User: What surface of shikimate kinase does this minibinder cover?

Target: MNEPPKKTPNLVLTGFMGTGKSALGRRVAALAARPFLDMDAEIERRAGKPIPRLFAEDGETAFRDLESALAAEWGRELEGTVISCGGGVVLREENLAALGANGVLVCLQARLEVILERTGRSRKRPLLETQDREQKIRDLLAARAPLYAQVPYQLDTSDLDPHTLALRLKHLWENSPAPNPVPPG

Starting binder: MLSRGENMTPEELDEKQQEASDIKELRILDLRDAKKEGDPKKRAERIKQLLDDYPEEVEEVFQ

The two are predicted to dock like this:
Amino acid sequence: MNEPPKKTPNLVLTGFMGTGKSALGRRVAALAARPFLDMDAEIERRAGKPIPRLFAEDGETAFRDLESALAAEWGRELEGTVISCGGGVVLREENLAALGANGVLVCLQARLEVILERTGRSRKRPLLETQDREQKIRDLLAARAPLYAQVPYQLDTSDLDPHTLALRLKHLWENSPAPNPVPPG
Amino acid sequence: MLSRGENMTPEELDEKQQEASDIKELRILDLRDAKKEGDPKKRAERIKQLLDDYPEEVEEVFQ
Repeated sequence: MNEPPKKTPNLVLTGFMGTGKSALGRRVAALAARPFLDMDAEIERRAGKPIPRLFAEDGETAFRDLESALAAEWGRELEGTVISCGGGVVLREENLAALGANGVLVCLQARLEVILERTGRSRKRPLLETQDREQKIRDLLAARAPLYAQVPYQLDTSDLDPHTLALRLKHLWENSPAPNPVPPG
Repeated sequence: MLSRGENMTPEELDEKQQEASDIKELRILDLRDAKKEGDPKKRAERIKQLLDDYPEEVEEVFQ
């Protein structure tokens, strides 16, 4: 029985701020002895500037176009890699299709109060008005929730320790087929 | 770059990198909101402050 070599699917993490995409992604990669790549970091490296500056100076469309180009490139070229994506990668269906062609797509979830707690802790954050920040976060999460719901797999990060979450992600990665986006008719 | 004068567990480093990622997304949120300001002078001042106040340490965590 001769079969062609099979590509090892990537593990692709997305989700809202405060859900732990980057930290959890690094843990899973370490547990699996696989590479970890951060899509936002690569966007910054290619743009030569931090994403907030890219957004302010070149516009949101320029940032999203780089994100989509990278999603297409990595979806085609990588295998067996843990990829952390920014929370807005779901804004374009082609990103999910490209990353999912050889990838297990997982949206990390957390309850709003957990997101607010995690995003409110650092003294290095800008001077945001607390009441304005909470409402802005609530509104953005509500606007993106339907898009996150389209991601095939979901993992709630609110109440489990990071090691347990990483083991669950590793198990999901090893035991799930890559999505097939071809619908009937 | 994070090792000078600091002893961090792998878990503490993960938390710092996740906080940096979250700060980045929060700053984008604030910039999107600032771009909605109708007064061009106020808009430019808010955008400049948001970029000037962006912490250098956030950029260093991803090195």

Reply: It covers the target's phosphate-binding loop around G18 and K21, a nonpolar patch at I51, P52 and F55, and basic flanks including R27 and K136. The binder's first helix makes most contacts, supported by its second. All structures and binding outcomes here are predicted, not measured.

User: Would you expect D30→L with L51→K to help the binder engage?

Reply: No, the pair should hinder engagement severely, so the starting design stays. No reliable pose emerges to show new contacts. Originally, binder D30 on the first helix only grazes target K136, while L51 on the second rests against target P52, R53 and A56. Lysine probably suits that site poorly, but this trial cannot separate the mutations.

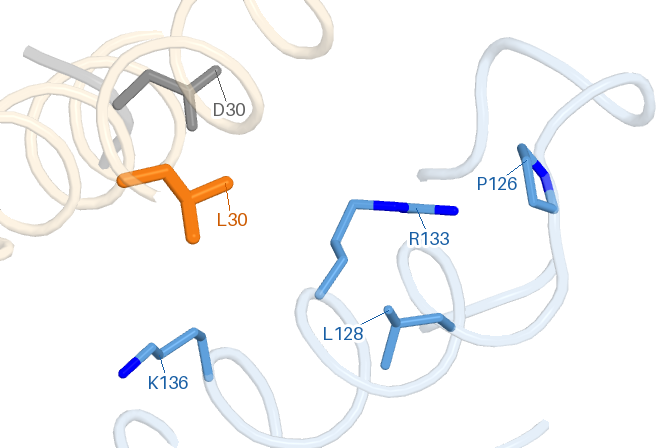
D30→L is shown with the old side chain gray, the new one orange, and target P126, L128, R133 and K136 blue. Only one of the repeated predictions is pictured each time, with dashes for its possible hydrogen bonds; the text counts only contacts that most of the models share.

User: Should D14→I be considered a gain-of-binding variant?

Reply: Yes, the predicted gain is large, making this the best design so far. On the first helix, aspartate touches target A23 and forms a salt bridge with R27. Isoleucine lies against A23, R26 and R27, suggesting that covering alanine and the arginines' hydrocarbon stems is worth more here than pairing charges.

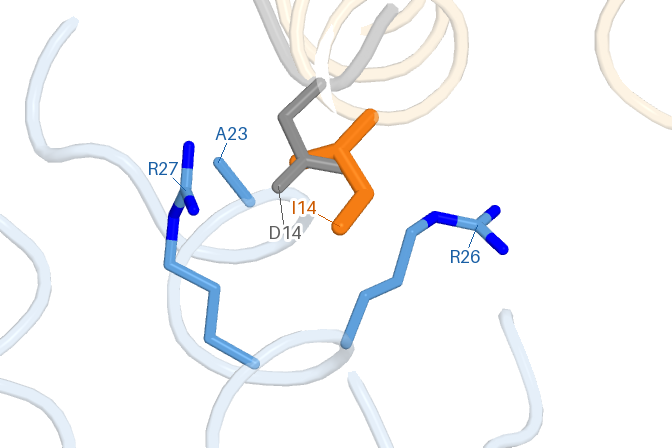
D14→I appears beside target A23, R26 and R27.

User: With I14 kept, does R32→N cost us any binding?

Reply: Yes, predicted binding falls sharply, so R32 stays. This first-helix arginine contacts target F55 and pairs with E60, despite the positive R64 and R144 nearby. Asparagine retains only F55, probably lacking the reach and charge for E60. Binder Q18 also loses hydrogen bonds to the backbone of target K21 and S22.

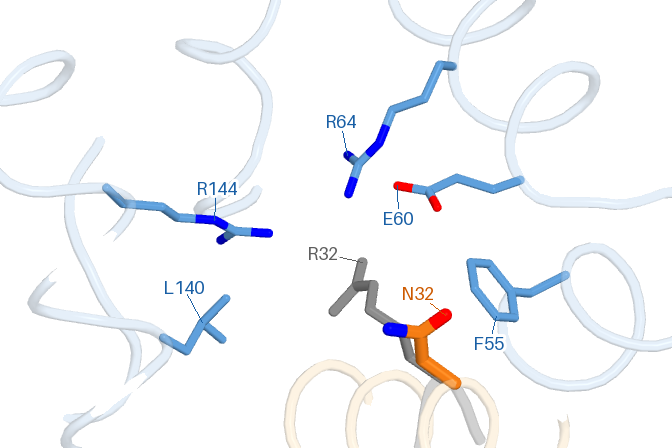
R32→N appears with target F55, E60, R64 and R144.

User: Would R32→M with K48→E help engagement?

Reply: No, they should hinder it, and neither is kept. Methionine preserves the contact with target F55 but cannot form the E60 salt bridge, again suggesting that the charge matters. Binder position 48, on the second helix, has no lasting target contact either way, though its contribution cannot be excluded.

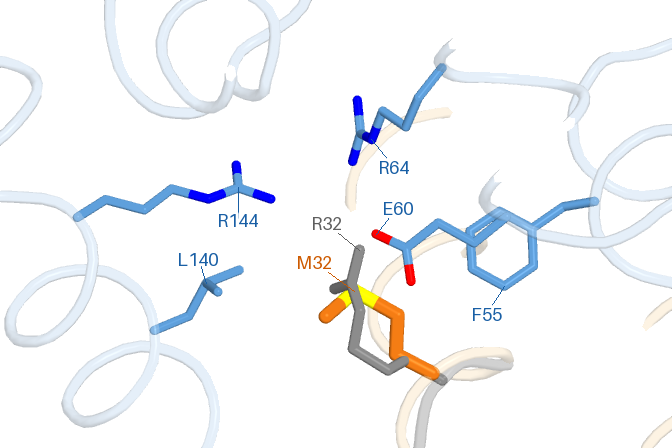
R32→M is drawn with target F55, E60, R64 and L140.

User: Does E19→K with F62→K count as a gain?

Reply: Yes, predicted binding improves, and both join the best design so far. The contacts do not explain why. First-helix position 19 has no consistent partner before or after, second-helix position 62 gives up touching target A41, and binder E59 loses target P50.

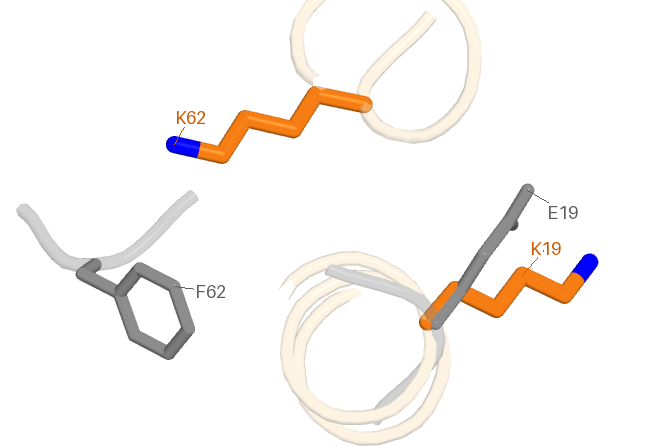
F62→K and E19→K are shown with the old binder laid onto the new pose and no target residue close enough to draw.

User: Is there a cost to E25→I with R32→G?

Reply: Yes, a heavy loss of binding is predicted, and both are dropped. The variant cannot be placed with confidence. Binder E25, on the first helix, normally touches target M17, pairs with K21 and hydrogen-bonds to the G87 backbone. Isoleucine can make neither polar interaction, while glycine removes the side chain reaching target F55 and E60 and may loosen the helix. Either could be responsible.

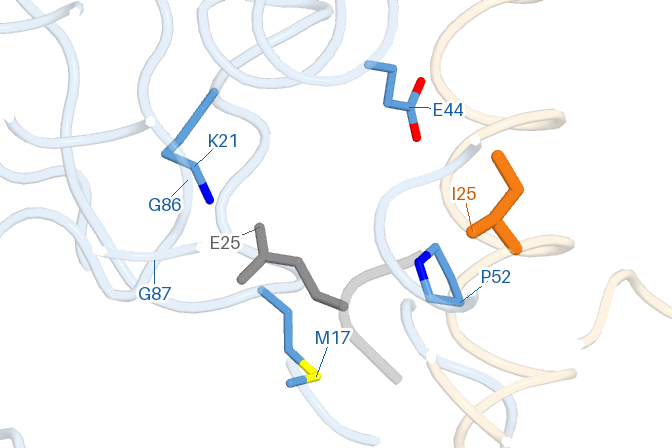
E25→I is laid onto the earlier pose beside target M17, K21, G86 and G87.

User: Would you expect D30→L alone to help?

Reply: No, it should hinder engagement, so D30 stays. In the best design so far, this aspartate forms a salt bridge with target R133. Leucine touches target L128 instead, apparently a poor exchange. The loss is milder than in the first trial, suggesting L51→K added harm there, although the backgrounds differ.

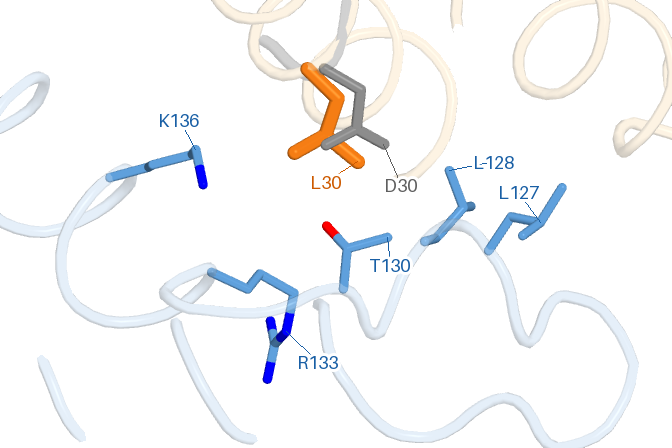
D30→L appears among target L127, L128, R133 and K136.

User: Should P55→E with K62→F be considered a gain?

Reply: Yes, it is expected to gain binding and becomes the best design so far. On the second helix, P55 has no steady partner, whereas glutamate pairs with target R53. Binder E25 also adds a hydrogen bond to the target's M17 backbone. Position 62 regains its original phenylalanine without a lasting contact, so the new salt bridge is a plausible cause, though not isolated.

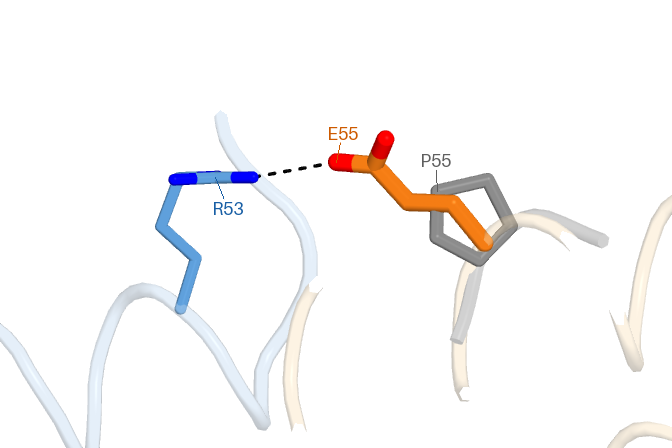
P55→E is shown beside target R53.

User: Do K24→Y and R46→W cost us anything?

Reply: Yes, modelled binding weakens, and neither is kept. First-helix K24 lies against target I51 and P52 and pairs with E44. Tyrosine keeps the nonpolar contacts but swaps that salt bridge for a hydrogen bond to target D40, and binder L29 shifts from target I137 to L140. The acidic spot may prefer a positive charge. Second-helix position 46 has no stable contact in either form.

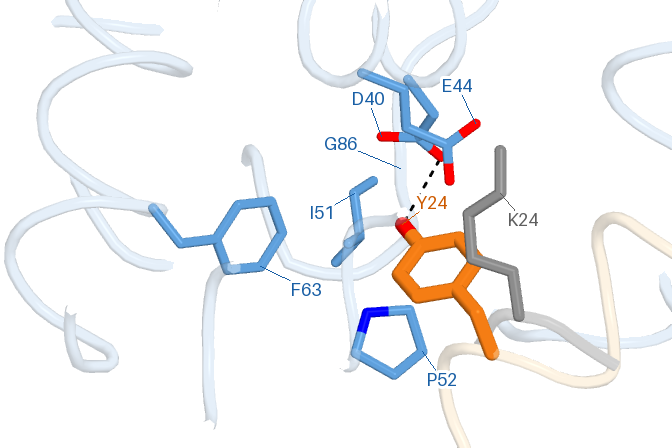
K24→Y appears with target D40, E44, I51 and P52.

User: Would L51→F with E57→K help the binder engage?

Reply: No, they should hinder it greatly, and both are discarded. Phenylalanine meets the same target residues as leucine: P52, R53 and A56. Further along the second helix, E57 pairs with target R125, whereas lysine sits near the positive target R133. Replacing attraction with repulsion seems the likelier cause, though phenylalanine's bulk may contribute.

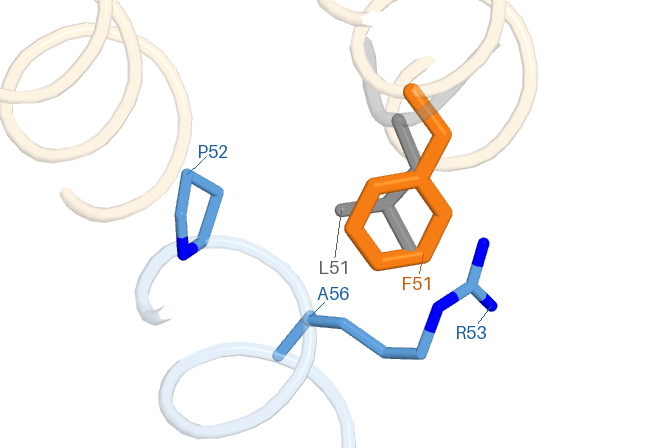
L51→F is drawn beside target P52, R53 and A56.

User: Is L26→I with I28→W a gain-of-binding variant?

Reply: No, it is predicted to lose binding, so both first-helix residues stay as they are. Position 26 keeps target T119 and R133 but loses M17 and I137. Position 28 keeps target F55 but exchanges I51 and F63 for E60, whose salt bridge with binder R32 disappears. Side-chain shape seems to matter here, with tryptophan perhaps crowding that bridge.

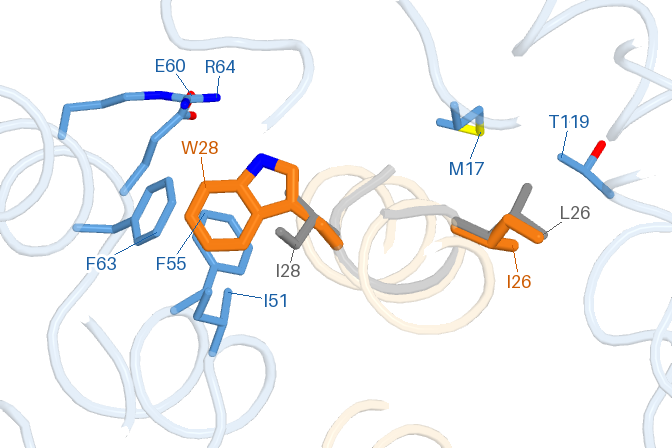
I28→W and L26→I appear with target M17, I51, F55, E60, F63 and T119.

User: Does R27→Y with E55→W cost any binding?

Reply: No, predicted binding holds about level, and the best design so far is unchanged. First-helix R27 touches target P52 near the positive R125 and R133, while tyrosine rests against R125 without that repulsion. Tryptophan forfeits the salt bridge to target R53, so a benefit and a loss may cancel.

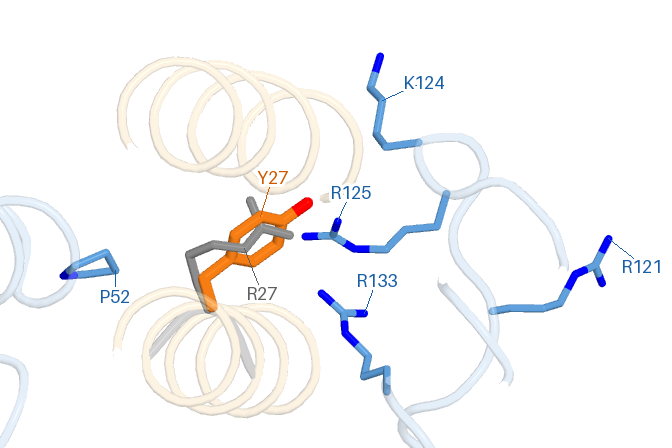
R27→Y is shown among target P52, R125 and R133.

User: Would you expect D33→S to help?

Reply: No, modelled engagement seems unaffected, and D33 stays. This first-helix aspartate leans on target K136 and forms a salt bridge with it. Serine keeps the contact and offers a hydrogen bond, apparently an adequate substitute.

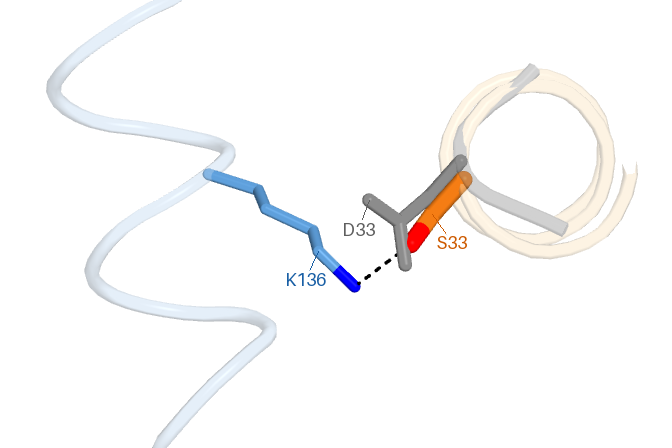
D33→S appears beside target K136.

User: Should Q17→M with D30→I be considered a gain?

Reply: No, predicted binding drops steeply, and neither is kept. There is no trustworthy pose to inspect. First-helix Q17 normally touches and hydrogen-bonds to target R26, while binder D30 pairs with target R133. Both replacements are nonpolar, so losing either polar interaction could matter.

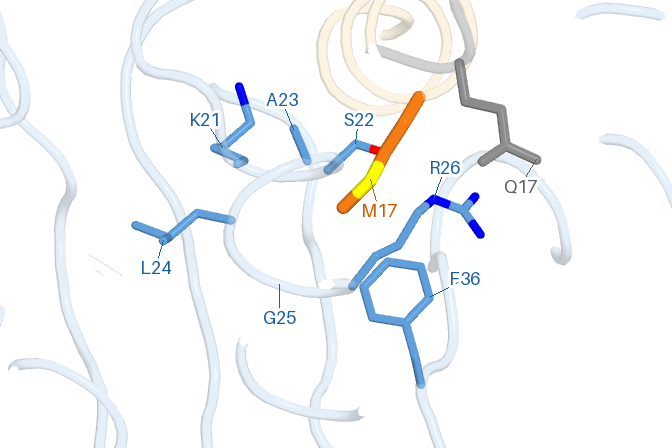
Q17→M is laid onto the earlier pose near target S22, A23 and R26.

User: Does Q17→Y cost us anything?

Reply: No, binding is expected to hold about steady, and Q17 stays. Tyrosine still lies against target R26 without the hydrogen bond, so that bond looks dispensable. This points toward D30→I in the previous trial, consistent with D30→L, although methionine is untested alone.

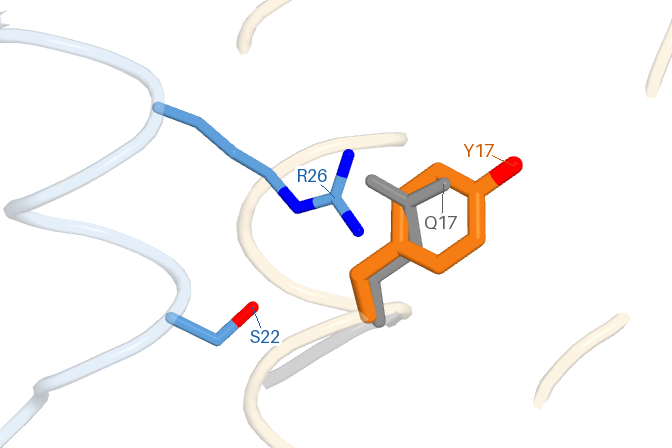
Q17→Y is drawn with target S22 and R26.

User: Which design is best overall?

Reply: The one carrying D14→I, E19→K and P55→E, with a confidently modelled interface and far better predicted binding than the start.

Final binder: MLSRGENMTPEELIEKQQKASDIKELRILDLRDAKKEGDPKKRAERIKQLLDDYEEEVEEVFQ

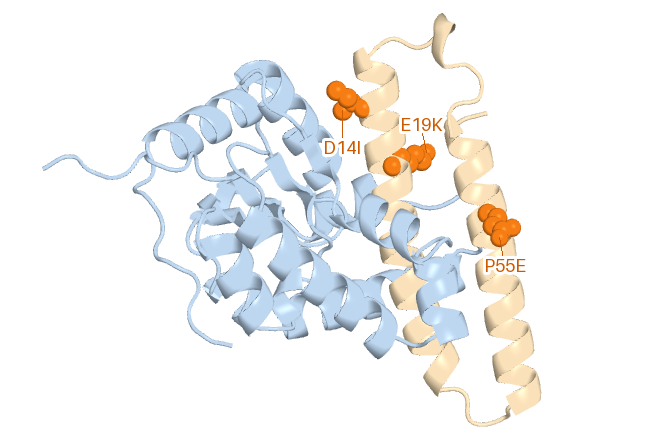
The final complex shows the target in pale blue and the binder in pale orange, with side chains that differ from the start as orange spheres.

User: What does this target want from a binder?

Reply: The predictions favor nonpolar packing surrounded by matched charges. Binder position 14 prefers isoleucine to aspartate, and L26, I28 and L51 appear suited to medium-sized aliphatic side chains. Binder Q18, D22 and E25 supply hydrogen bonds around the phosphate-binding loop, though none is tested singly.

Single mutations support binder R32 facing target E60 and binder D30 facing target R133. Paired mutations suggest keeping binder K24 opposite target E44, and binder E25, E55 and E57 opposite target K21, R53 and R125, respectively. Binder positions 17 and 33 tolerate tyrosine and serine, respectively.

The predictions argue against removing the charge at binder position 30 or 32 and, less certainly, against a nonpolar residue at 25, a bulky ring at 28, or lysine at 51 or 57.